The target is a DUF1643 domain-containing protein from Pseudomonadota.

Target sequence: MADRITRRHSDGGRRSTAVFSRCGVYRYALTREWGQGRRIAFVMLNPSVADHRRNDPTIARCESRARDLGATGYRIVNLFAFRATYPQELRGAADPVGPGNDATIRRAAAWADLVICAWGADGALLDRGAEVARMLRRDGYRLCHFGLTKNGAPRHPLYLPRALQPSFWD

Starting nanobody, numbered sequentially along the chain: QVQLVESGGGLVQPGRSLRLSCAASGYTGTFLLMAWYRQAPGKQRELVASILINGSTNYADSVKGRFTISRDNGKNTVYLQMNSLKPEDTAVYYCNVSSDRYWGQGTQVTVSS

Structure prediction before any mutation:
């Protein structure tokens, strides 16, 4: 995708990469690594303010859980690559998914040893959560979650106990 | 480099049990996910069971209630307890670990009168 920019940062043994659209409207991927070989892909709803240098509260939770699970790196990808602080903003966006975002999600799943879905109830927007889950399962990936909402959506990590472990989805 | 060695296969009569083991060497950490697959003659390789680092498990429908996967994180070893074996369980059984790049060479299980 010629319209993408990669930003890099290293701090305290952690190497970070964030992939944005050139216009800044989308963040396709955020990767952080501090070792080799044990990688987690988190499939979230949409990016907020986290970037190559800093975490937001959601990414901080993903990072601490990845470290607790013994991972040496993780990559955040999203149902919707559109950057927004509030999920309601997704409904107003002309293209909340973002050009080529499915390919980015597939590459993250191929890169990872474990795929954890955690997009919450708002993943029902445009049937997007179900669409991505079907896509990844068709490719042969086993999906995990930290818990399900009452309607069967994988729960967002910000609202879950810190000690909660991932479970297989299905 | 990581090496996976399966053991415990053999020829058994229907209704009997076997326990498979797969030991990983050349890796100092603990794998996030360990799994058993099998491949019968003329068929595609299929997932039998998988187990996460925290002990959570997943099974193929054909083996639920008969097979139990377990792991010893200290030894980087995964086990498959196979009870009530049937002729349709005949296959080469392979272990696989979370890096998905490492497979064992397989161990033959044959269930026959």
């Amino acid at each position: 995708m010629a319209d993408r920019i990669t930003r890099r940062h290293s701090d305290g043994g952690r190497r970070s990469t964030a992939v944005f659209s050139r216009c800044g409207v989308y963040r396709y991927a955020l990767t952080r690594e501090w070792g080799q070989g044990r990688r987690i892909a988190f499939v979230m709803l949409n990016p907020s303010v986290a970037d190559h240098r800093r975490n937001d509260p959601t990414i901080a939770r993903c990072e601490s859980r990845a470290r607790d699970l013994g991972a040496t790196g993780y990559r955040i990808v999203n149902l919707f690559a559109f950057r927004a602080t509030y999920p309601q903003e997704l409904r107003g966006a002309a293209d909340p998914v973002g050009p080529g975002n499915d390919a980015t999600i597939r590459r993250a799943a191929a890169w990872a040893d474990l795929v954890i879905c955690a997009w919450g109830a708002d993943g029902a927007l445009l049937d997007r959560g179900a669409e991505v889950a079907r896509m990844l399962r068709r490719d042969g990936y086993r999906l995990c979650h930290f818990g399900l909402t009452k309607n069967g959506a994988p729960r967002h990590p910000l609202y879950l106990p810190r000690a909660l472990q991932p479970s297989f989805w299905d | 480099q990581v090496q996976l060695v399966e053991s415990g296969g053999g020829l058994v009569q229907p209704g009997r049990s076997l326990r498979l083991s797969c030991a990983a060497s050349g890796y100092t950490g603990t794998f996030l996910l360990m799994a058993w697959y099998r491949q019968a003659p003329g068929k595609q390789r299929e997932l039998v069971a998988s187990i996460l680092i925290n002990g959570s498990t997943n099974y193929a429908d054909s083996v639920k209630g008969r097979f139990t996967i377990s792991r010893d994180n200290g030894k980087n070893t995964v086990y498959l307890q196979m009870n009530s074996l049937k002729p349709e369980d005949t296959a080469v059984y392979y272990c696989n670990v979370s890096s998905d790049r490492y497979w064992g060479q397989g161990t033959q299980v044959t269930v026959s009168s």

All structures and binding effects here are computed, not measured, and may be mistaken.

## Design 1: S99N

The binder's S99, in CDR3, only grazes the target's D113. The S99N variant is predicted to associate far more readily than the starting nanobody and becomes the working design. N99 lies against target Y141 and hydrogen-bonds to R142, including its backbone. The longer amide probably reaches partners that serine cannot. Binder T28 and R101 also gain hydrogen bonds.

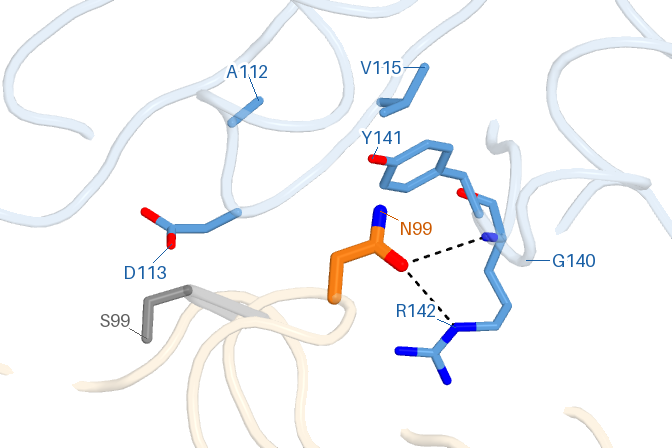
S99N near target Y141 and R142, with the old binder overlaid on the new pose (old side chain gray, new orange, target residues blue). Here and below, any dashes link polar atoms that lie close in one sampled model; the discussion ignores those that don't recur across predictions.

## Design 2: S98G and R101K

In CDR3, S98 rests on target D113. R101 forms a salt bridge with D113 and hydrogen-bonds to the backbone of A110 and W111, close to the like-charged R39. S98G with R101K may make the binder more potent, by prediction, and both are carried forward. G98 makes only faint contact, K101 keeps the salt bridge and the W111 bond, and binder Y27 now meets target R38. The loop may settle more easily, but neither substitution can be credited alone.

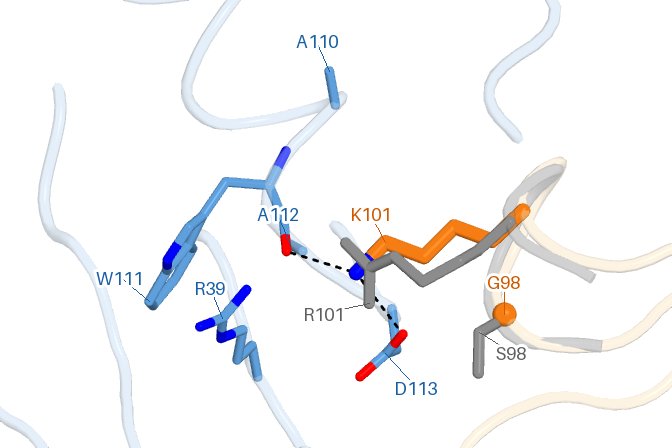
S98G and R101K beside target R39, W111 and D113.

## Design 3: G98E and N99G

G98 brushes target A112 and D113, while N99 engages Y141 and R142. A binder carrying G98E and N99G is predicted to fall far short of the working design. No reliable pose emerges. Losing the amide and placing an acid near D113 could each contribute.

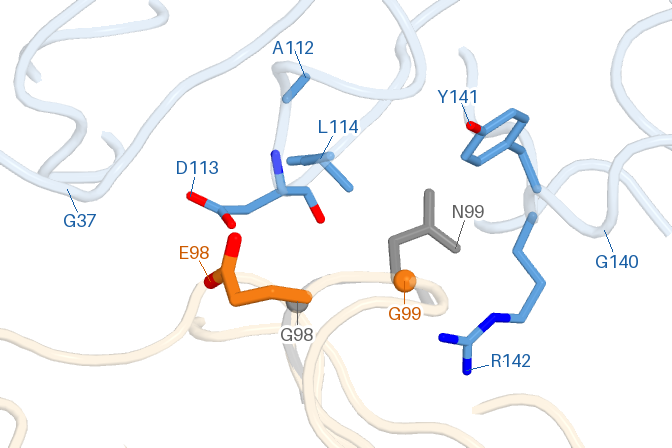
G98E and N99G overlaid on the earlier pose, near target D113, Y141 and R142.

## Design 4: T30I

T30, in CDR1, skims target R38. T30I appears to leave predicted binding about the same and is not adopted. I30 is equally peripheral, and binder Y27 loses its R38 contact. The added hydrophobic surface probably has little to bury against.

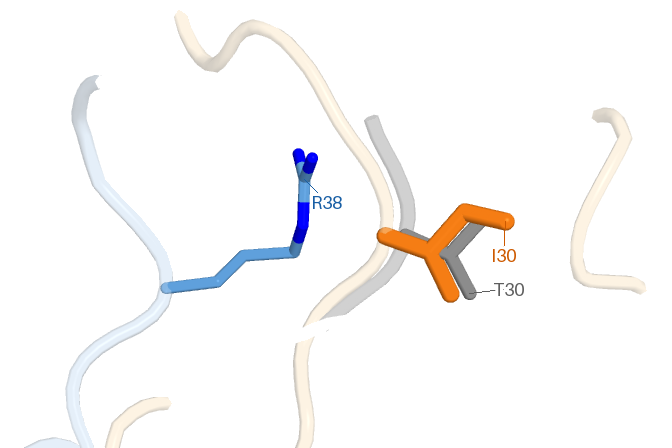
T30I beside target R38.

## Design 5: L32V

L32, in CDR1, nestles against target R38, I40 and L114. The L32V variant is predicted to perform far worse than the working design. The model cannot place it with confidence. This largely nonpolar patch may need leucine's particular reach and shape.

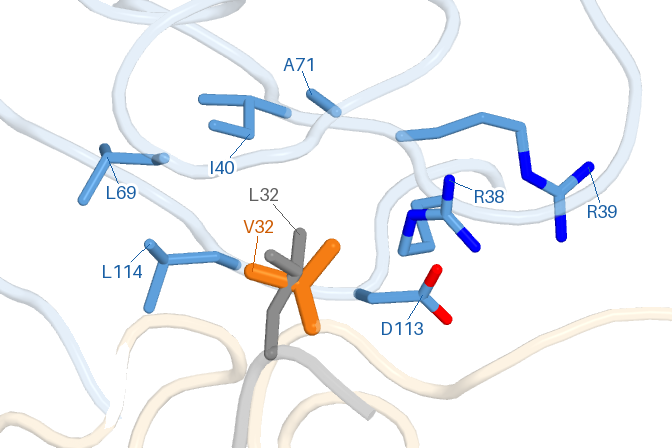
L32V among target R38, I40 and L114.

## Design 6: N54Y and G98R

N54, in CDR2, hydrogen-bonds to target Q165 and the P166 backbone, and G98 lies lightly on A112 and D113. For N54Y with G98R, the model expects binding to fall sharply. Y54 trades those bonds for one to the target's D68 backbone and touches L69 and Q165. R98 forms a salt bridge with D113 but sits near the positive R39. The lost bonds or the repulsion could be responsible.

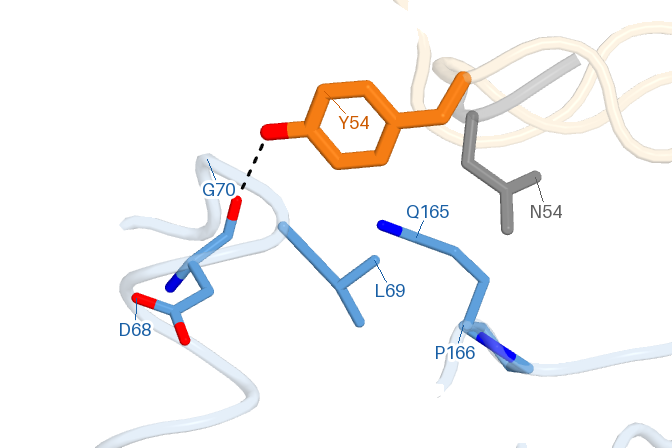
N54Y near target D68, L69, Q165 and P166.

## Design 7: G29Q and K101Y

G29, in CDR1, grazes target R38, while K101 holds D113 and the W111 backbone. The variant with G29Q and K101Y is predicted to associate far less readily than the working design. Q29 bonds to the target's Q36 backbone, but Y101 finds no lasting partner, and binder L32 leaves I40 and L114. The missing salt bridge is a plausible cause, though it is not isolated.

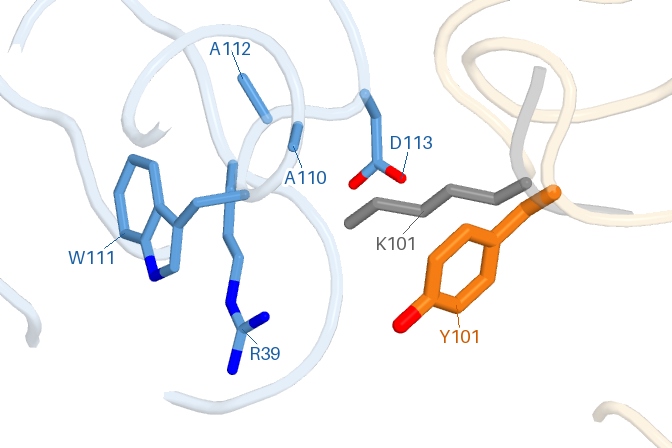
K101Y near target R39, W111 and D113.

## Design 8: L32I

L32 contacts target R38, I40 and L114. L32I may render the binder far less potent, according to the model. I32 keeps these neighbors and adds A71, but binder N54 loses its bond to the P166 backbone. The contacts explain little of so large a drop. Like valine, isoleucine branches next to the backbone, which may suit this site poorly.

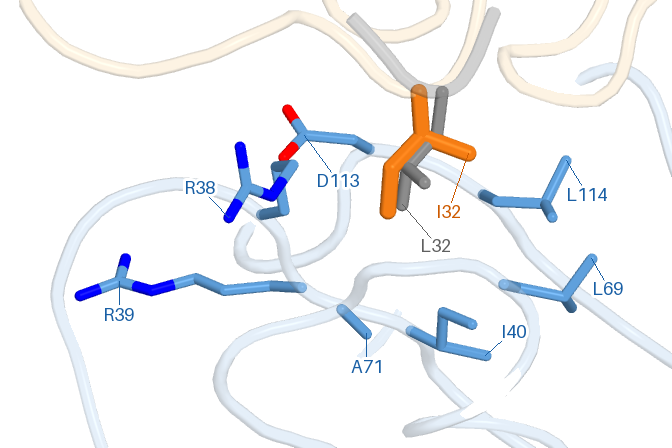
L32I among target R38, I40, A71 and L114.

## Design 9: S56G and G98P

S56, in CDR2, makes glancing contact with target P166 and F168, as G98 does with A112 and D113. Carrying S56G and G98P, the binder is expected to underperform the working design by a wide margin. Its placement is uncertain. Proline may constrain CDR3, or glycine may loosen CDR2.

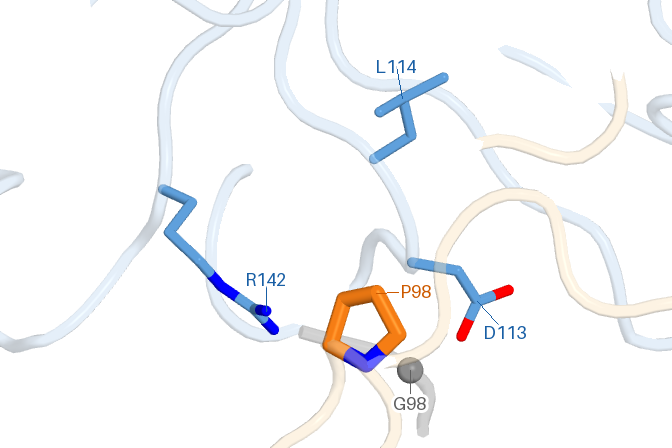
G98P overlaid on the earlier pose, near target D113, L114 and R142.

## Design 10: L32M and G98D

L32 occupies the target's R38, I40 and L114 patch, and G98 borders D113. L32M with G98D appears to impair predicted binding severely. M32 retains the patch and adds D113. D98 forms a salt bridge with R38 but approaches the like-charged D113. Binder L52 loses target C144, and N54 loses its P166 bond. Repulsion or an altered fit at position 32 may disturb the wider interface.

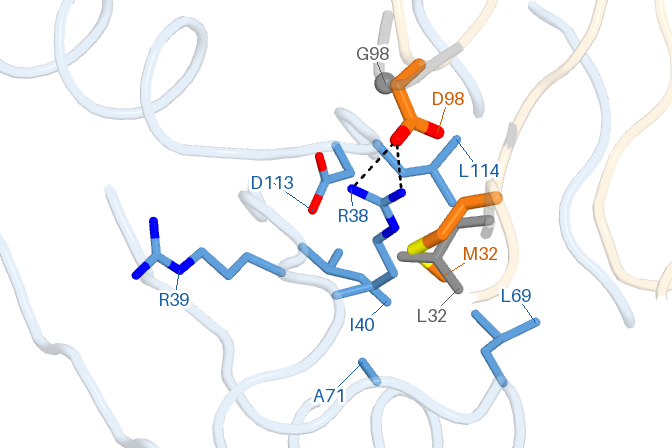
L32M and G98D near target R38, I40, D113 and L114.

## Design 11: A35Y and S50N

A35, in CDR1, has no persistent target contact, while S50, in CDR2, lies against target F168. The variant with A35Y and S50N is predicted to fare far worse than the working design. Both new side chains touch F168, but the pose shifts, separating binder L33 from F168 and binder L47 from R142. The added bulk probably crowds this face.

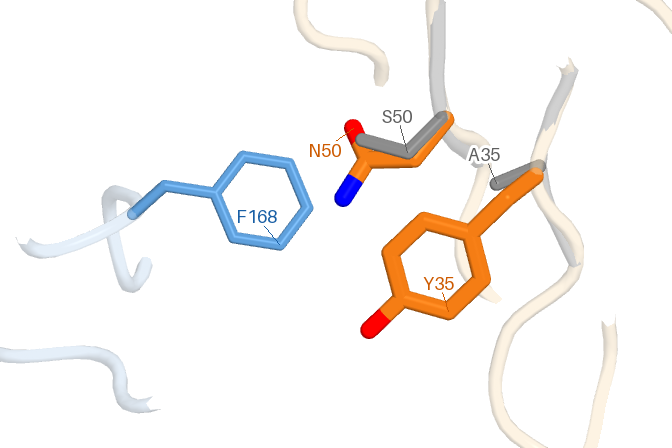
A35Y and S50N around target F168, with the old binder overlaid on the new pose.

## Design 12: S50D and L52I

S50 touches target F168, and its CDR2 neighbor L52 covers C144, P166 and F168. For S50D with L52I, the model expects binding to fall. D50 gains a salt bridge with R142, and I52 adds L114 and S167, but binder N99 loses Y141. That loss, or the cost of stripping water from aspartate, may outweigh the gains.

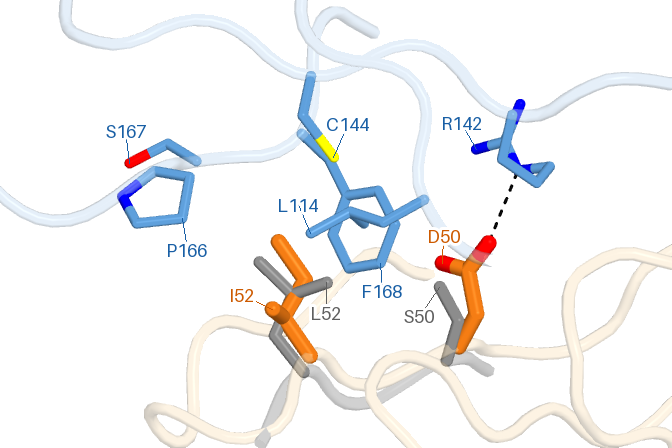
S50D and L52I near target R142, C144, P166 and F168.

## Design 13: N99S

N99 contacts target Y141 and R142 and bonds to the R142 backbone. The N99S variant, which restores the starting residue, is predicted to associate far less readily than the working design. It has no dependable pose. This mirrors design 1 and supports a role for the amide.

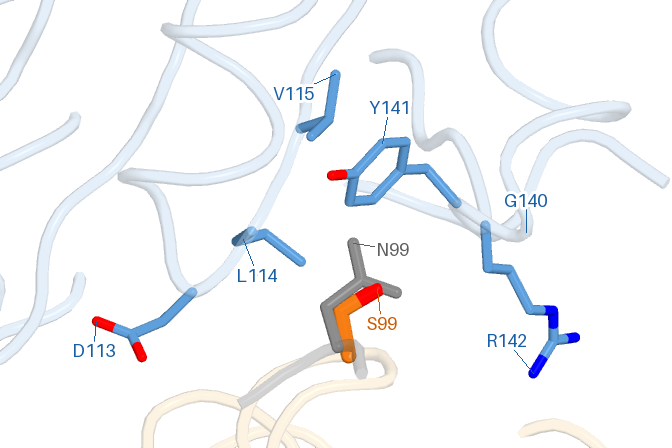
N99S near target Y141 and R142.

## Design 14: N99M

N99 again starts against target Y141 and R142. N99M is expected to make the binder far less potent. M99 lies on D113 and L114 instead, and binder L52 loses C144 and F168. Since serine is polar and methionine is long, the site seems to need reach and hydrogen bonding together.

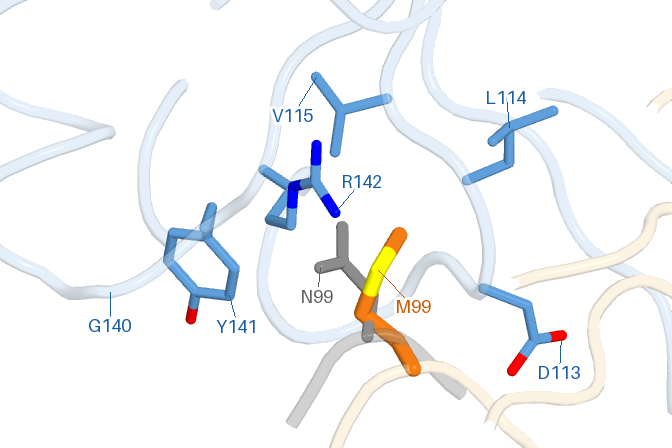
N99M near target D113, L114, Y141 and R142.

## Design 15: L33F and G98R

L33, in CDR1, rests against target R142 and F168, while G98 skims A112 and D113. With L33F and G98R, the binder is predicted to underperform the working design. F33 keeps only F168, R98 forms a salt bridge with D113, and binder L52 loses C144 and F168. Either larger side chain may disrupt the packing.

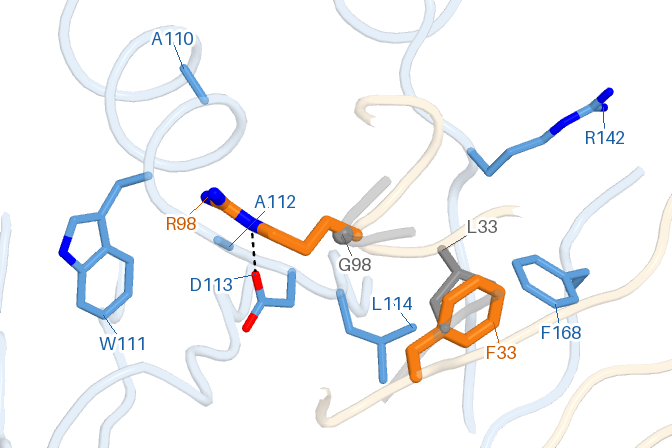
L33F and G98R near target D113, R142 and F168.

## Design 16: N54W

N54 hydrogen-bonds to target Q165 and the P166 backbone. N54W appears to weaken predicted binding greatly. The binder adopts a different pose, with W54 on target R38, I40, D113 and L114, largely the patch L32 had occupied. As may be true of tyrosine, a large ring seems unable to replace the compact amide.

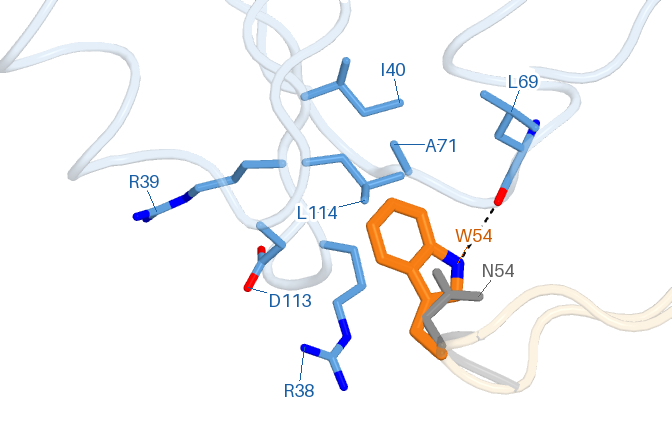
N54W near target R38, I40 and L114, with the old binder overlaid on the new pose.

## Design 17: L33Q

L33 lies against target R142 and F168. The L33Q variant is predicted to perform far better than the working design and replaces it. Q33 hydrogen-bonds to R142 and the D113 backbone. Its amide probably satisfies polar groups that neither leucine nor phenylalanine can pair with.

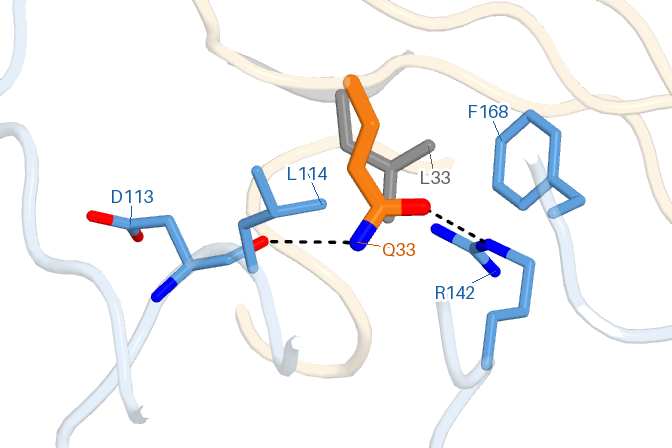
L33Q among target D113, R142 and F168.

## What the predictions favor

The best design overall is design 17, which carries L33Q, S98G, S99N and R101K. It has a confidently modelled interface and is predicted to bind far better than the starting nanobody.

Final sequence: QVQLVESGGGLVQPGRSLRLSCAASGYTGTFLQMAWYRQAPGKQRELVASILINGSTNYADSVKGRFTISRDNGKNTVYLQMNSLKPEDTAVYYCNVGNDKYWGQGTQVTVSS

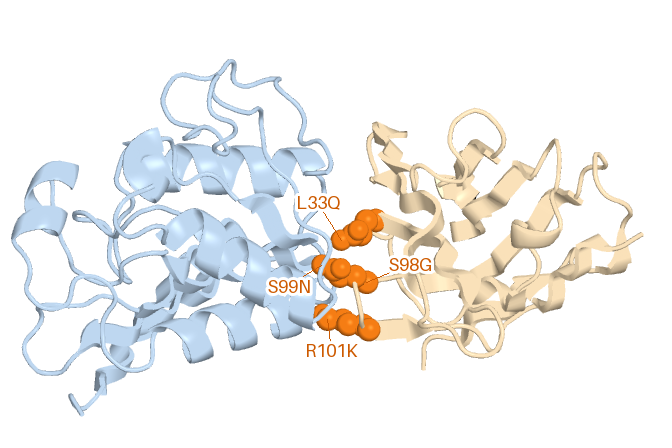
The final complex, with the target pale blue, the binder pale orange and side chains that differ from the start as orange spheres.

The predictions favor hydrogen-bonding partners around the target's R142. Amides at binder positions 33 and 99 give the largest gains, and binder Y37 and N96 also bond to this arginine. Binder N54 supplies another compact amide for target Q165 and P166. Binder K101 offers a positive charge to target D113 and a hydrogen bond to the W111 backbone.

Nonpolar contacts appear to depend on shape. The target's R38, I40 and L114 patch prefers leucine at binder position 32, with binder Y27 and T28 also engaging R38. Binder L52 covers target C144, P166 and F168, while the small S50 fits beside F168.

The predictions argue against valine or isoleucine at binder position 32, large rings at 54, and serine or methionine at 99. Charged residues or proline at 98, tyrosine at 101 and extra bulk at 35 and 50 also fare poorly, though only paired substitutions test them. An added contact, even a salt bridge, does not ensure better predicted binding, particularly when existing contacts are lost.